The binder covers a patch of helices and adjoining loops on the constitutive methylated-DNA--protein-cysteine methyltransferase from Eubacteriales.

Target sequence: MSNITFDMPIDRTVTVITDGRNITNIVFDMNIPDCPDPICEKAKEQFLAYFDGRLKKFSLPYDISGIGTPFFRSILTAVQKIPYGERVTYMQAAEMAGSKAVRACGSALKRNPLPILIPCHRIVPASGGIGCYMGTQGIDIKKFLLETEEKYK

Starting minibinder, 69 residues: SMSPGRRARVDAMFITMVRDVMEEENTLEEAFAGIMEIVETFEPEDRERAARLAARVIGEFLREAARRQ

On the target, P70, F71, F72, A104 and A108 offer a nonpolar surface, accompanied by loop residues such as G68, T69 and S99 and by the basic R103, K110 and R111. All structures and outcomes here are computed, and none has been measured. Each candidate makes one replacement in the binder and is compared with the running best, initially the starting design.

Problem: Compare the E25Y candidate with the running best: which binds more tightly?

Solution: The running best is predicted to. E25, in a binder loop, rests against target R103. With tyrosine there is no reliable model of the complex, so the ring may be a poor fit.

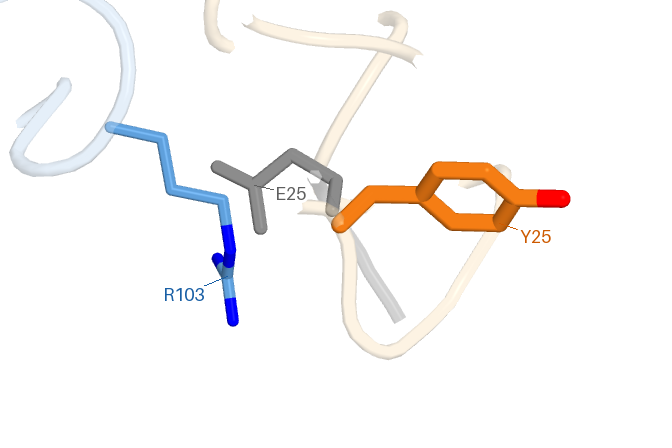
E25Y beside target R103, with the old side chain gray, the new one orange and target residues blue. In every panel, a dashed line is a polar contact in that particular model; only those that persist from model to model count as bonds in the text.

Problem: What does N26Y do to affinity?

Solution: It reduces predicted affinity. The binder's loop residue N26 only grazes target R103, and the tyrosine candidate cannot be placed with confidence. So faint a contact does not explain the loss.

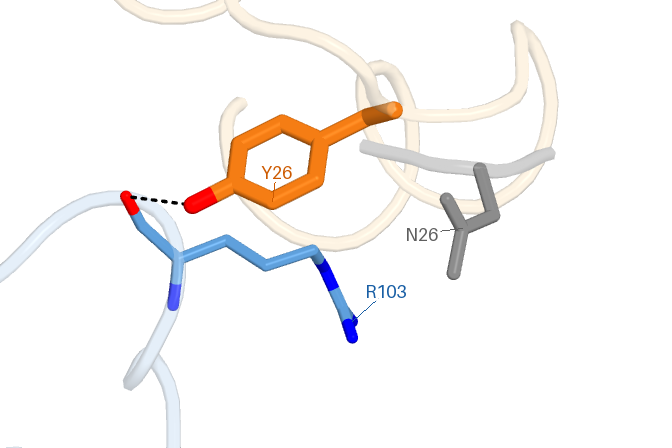
N26Y with target R103.

Problem: Suppose E25D were present. Would the binder be poorer?

Solution: Yes, by prediction. Aspartate keeps the charge of the glutamate lying against target R103 but shortens its reach, and no dependable binding position emerges. Negative charge alone seems insufficient here.

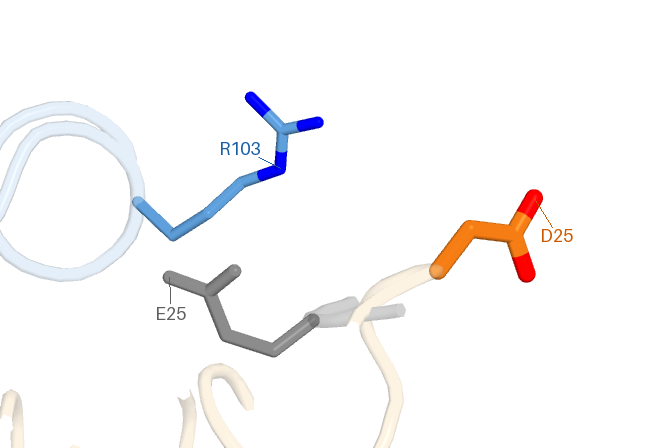
E25D laid onto the earlier design's pose, with target R103.

Problem: What does E37Y do to the strength of the complex?

Solution: It weakens the modelled complex. E37, on the binder's second helix, hydrogen-bonds to target S99 and the backbone of K100 and A101. Tyrosine probably cannot reproduce this network, and its placement is uncertain.

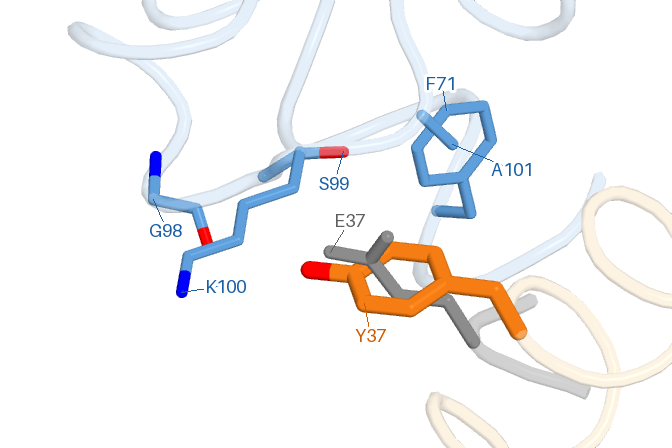
E37Y with target F71 and G98 through A101.

Problem: Which binds more tightly, the I38S candidate or the running best?

Solution: The prediction favors the running best. I38, on the second helix, nestles against target F71 and A104. Small, polar serine likely gives up that hydrophobic contact, though its complex is not reliably modelled.

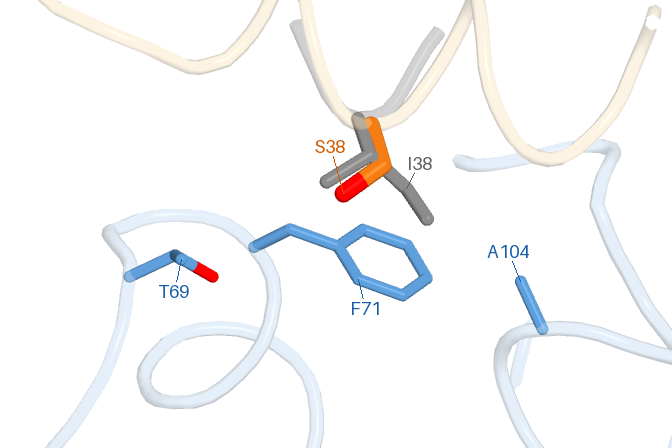
I38S with target T69, F71 and A104.

Problem: How does E37N affect affinity?

Solution: Computed affinity falls, and the binding arrangement becomes unclear. Asparagine can form hydrogen bonds, but it may lack the reach and charge that glutamate brings to the target's S99 loop.

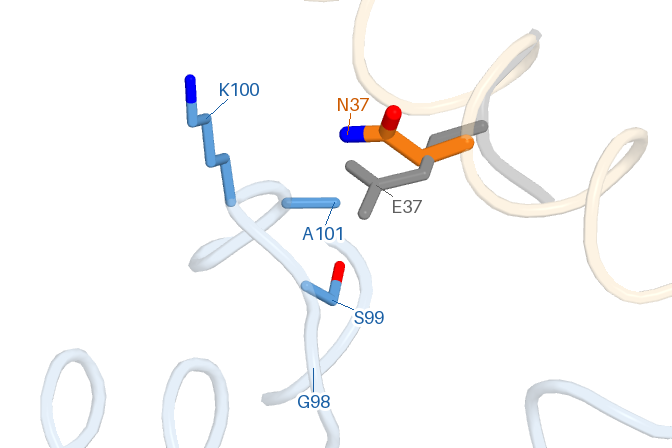
E37N with target G98 through A101.

Problem: Would E25W make this a poorer binder?

Solution: Yes, it is expected to. The loop glutamate beside target R103 becomes a large aromatic residue, and no trustworthy pose results. As with tyrosine, bulk may be the difficulty.

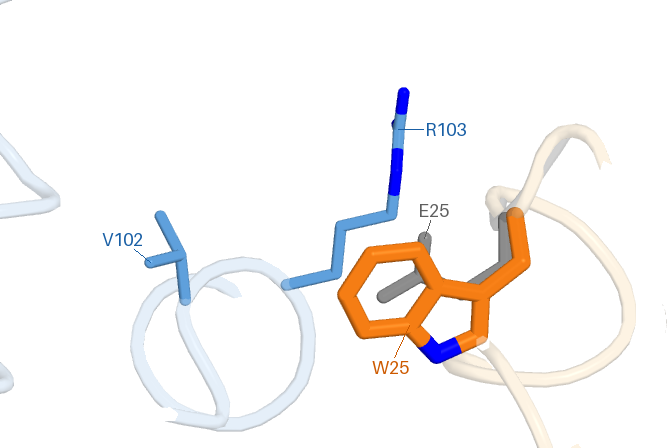
E25W with target V102 and R103.

Problem: What does T16E do to the strength of the complex?

Solution: It greatly strengthens the predicted complex. On the binder's first helix, threonine hydrogen-bonds to target R111, whereas glutamate forms a salt bridge with it. Matching the arginine's positive charge plausibly explains the gain. T16E is carried forward into the running best.

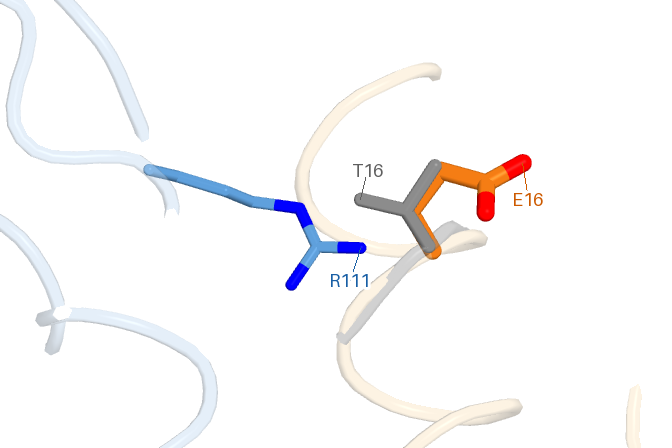
T16E with target R111.

Problem: Compare the M17L candidate with the running best: which binds more tightly?

Solution: The running best, by a wide predicted margin. M17, on the first helix, lies against target F71 and A108. Leucine is also hydrophobic but yields no convincing complex, suggesting that methionine's long, flexible shape matters.

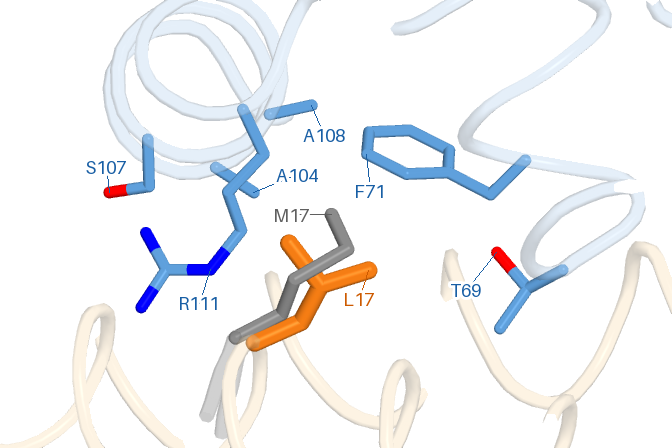
M17L with target residues including F71, S107 and A108.

Problem: What does M13H do to affinity?

Solution: It sharply reduces predicted affinity. M13, also on the first helix, fits against target G68 and F72. Histidine leaves the binder's position in doubt, and its rigid, polar ring may suit this spot poorly.

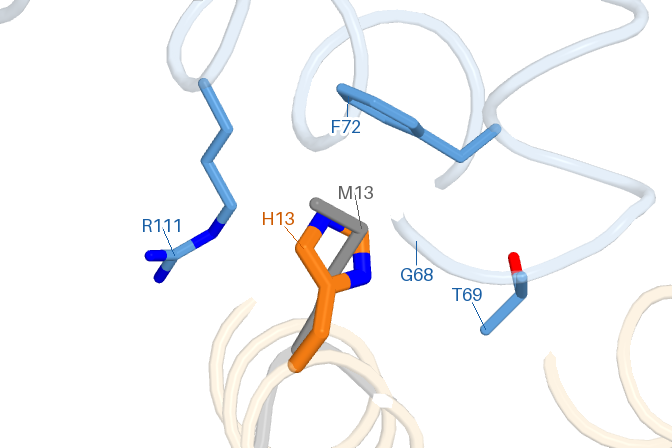
M13H with target G68, T69, F72 and R111.

Problem: Suppose E25S were present. Would binding suffer?

Solution: No, it is predicted to improve greatly. Serine only brushes target R103, where glutamate leaned on it. R103 now gains a backbone hydrogen bond with binder E24 and a salt bridge with binder E30. A small, neutral residue may make room for these partners in a way that acidic or aromatic ones do not, although the other replacements here were tried without T16E. E25S joins T16E in the running best.

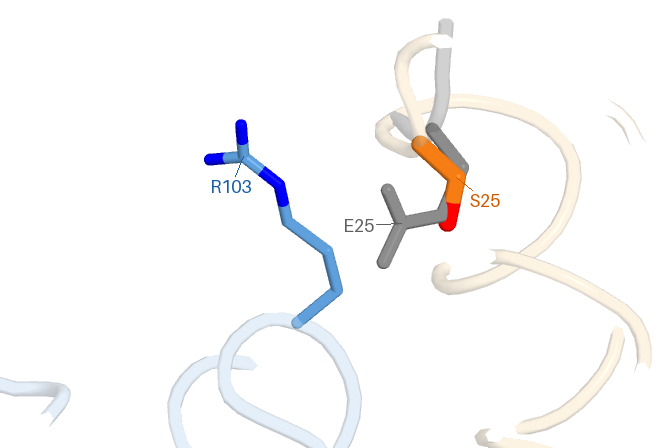
E25S with target R103.

Problem: What does N26P do to the strength of the complex?

Solution: Nothing notable in the prediction. Proline, like asparagine, hardly reaches target R103, and an added contact between binder D20 and target K110 brings no evident benefit. The running best keeps N26.

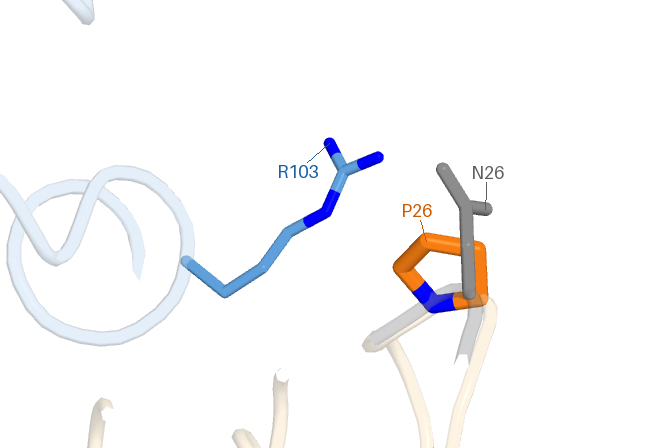
N26P with target R103.

Problem: Which holds the target more tightly, the E37W candidate or the running best?

Solution: The running best, by far, as modelled. Tryptophan lies against target G98, S99 and A101 but loses glutamate's hydrogen bonds. Together with the tyrosine and asparagine results, this suggests that the loop prefers a well-placed carboxylate.

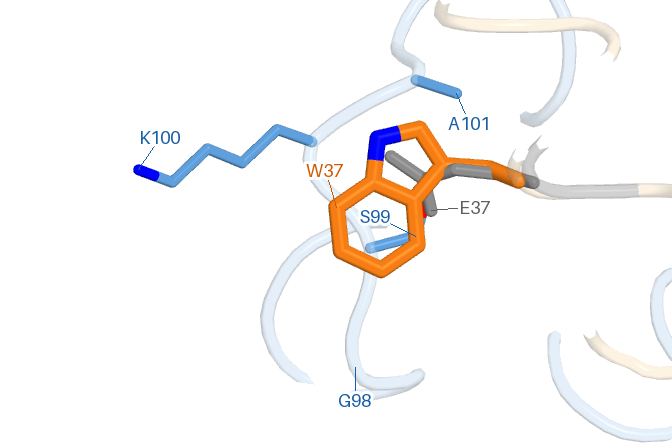
E37W with target G98 through A101.

Problem: How does E16D affect affinity?

Solution: Predicted affinity stays about the same. The shorter aspartate loses the salt bridge and only skims target S107 and R111. Negative charge near R111 may therefore be enough without direct pairing. E16 stays.

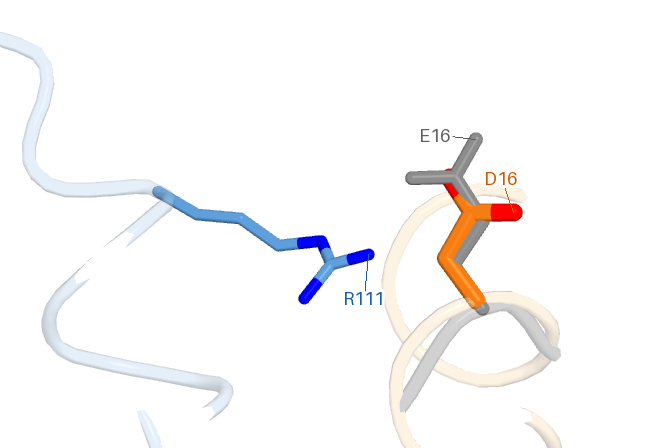
E16D with target R111.

Problem: With M13W present, would the binder be poorer?

Solution: Yes, far poorer by prediction. Methionine's fit against target G68 and F72 gives way to an uncertain arrangement. Both rings tried here fare badly, which hints that the space suits a slender chain.

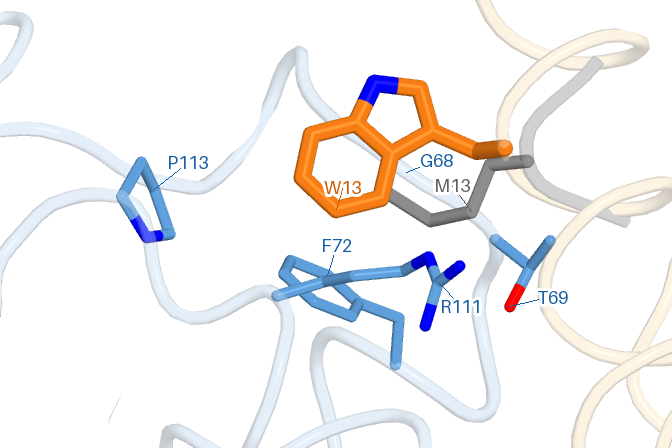
M13W with target G68, T69, F72, R111 and P113.

Problem: What does M17A do to the strength of the complex?

Solution: It greatly weakens the computed complex. In the running best, M17 spans target F71, S107 and A108, while alanine scarcely reaches S107. As with leucine, being nonpolar appears insufficient without methionine's reach.

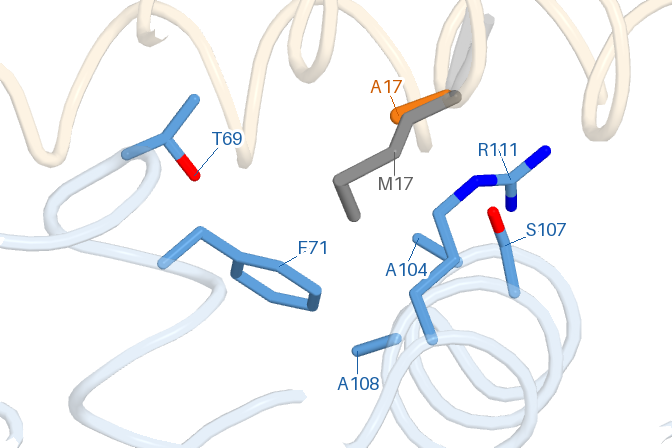
M17A with target residues including F71, S107 and A108.

Problem: Compare the T41A candidate with the running best: which binds more tightly?

Solution: The candidate is predicted to. On the second helix, alanine keeps threonine's contacts with target P70 and F71 but drops its hydrogen bond to the F71 backbone. The contacts do not explain the gain, though a smaller nonpolar group may sit more comfortably. T41A is carried forward.

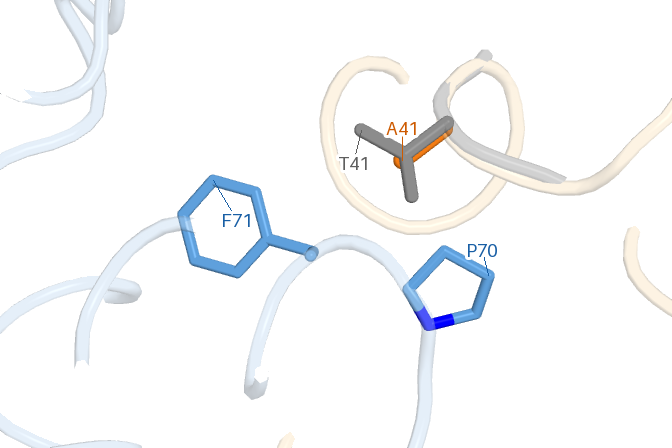
T41A with target P70 and F71.

The best design overall combines T16E, E25S and T41A. Its interface is modelled with confidence, and it is predicted to bind far better than the start.

Final sequence: SMSPGRRARVDAMFIEMVRDVMEESNTLEEAFAGIMEIVEAFEPEDRERAARLAARVIGEFLREAARRQ

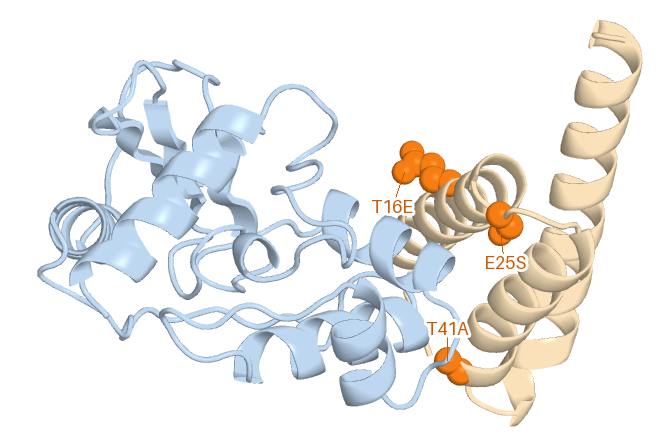
The final complex, with the target pale blue, the binder pale orange and the side chains that differ from the start as orange spheres.

The predictions favor a closely fitted nonpolar core: flexible methionines at binder positions 13 and 17 against target F72 and F71, isoleucine at 38 against F71 and A104, and alanine at 41 against P70 and F71. Binder V10, F14, V21 and F42 extend this surface, though none is varied here.

Around that core, they favor acidic side chains. Glutamate or aspartate serves at binder position 16 near target R111, and glutamate at 37 hydrogen-bonds to the target's S99 loop. Binder D20, E24 and E30, also unvaried, form salt bridges among target R103, K110 and R111. Small, neutral serine is preferred at binder position 25, while 26 accepts asparagine or proline.

The predictions argue against rings at binder positions 13 and 37, large aromatics at 25 and 26, an acid at 25, and shortening the side chains at 17, 37 or 38.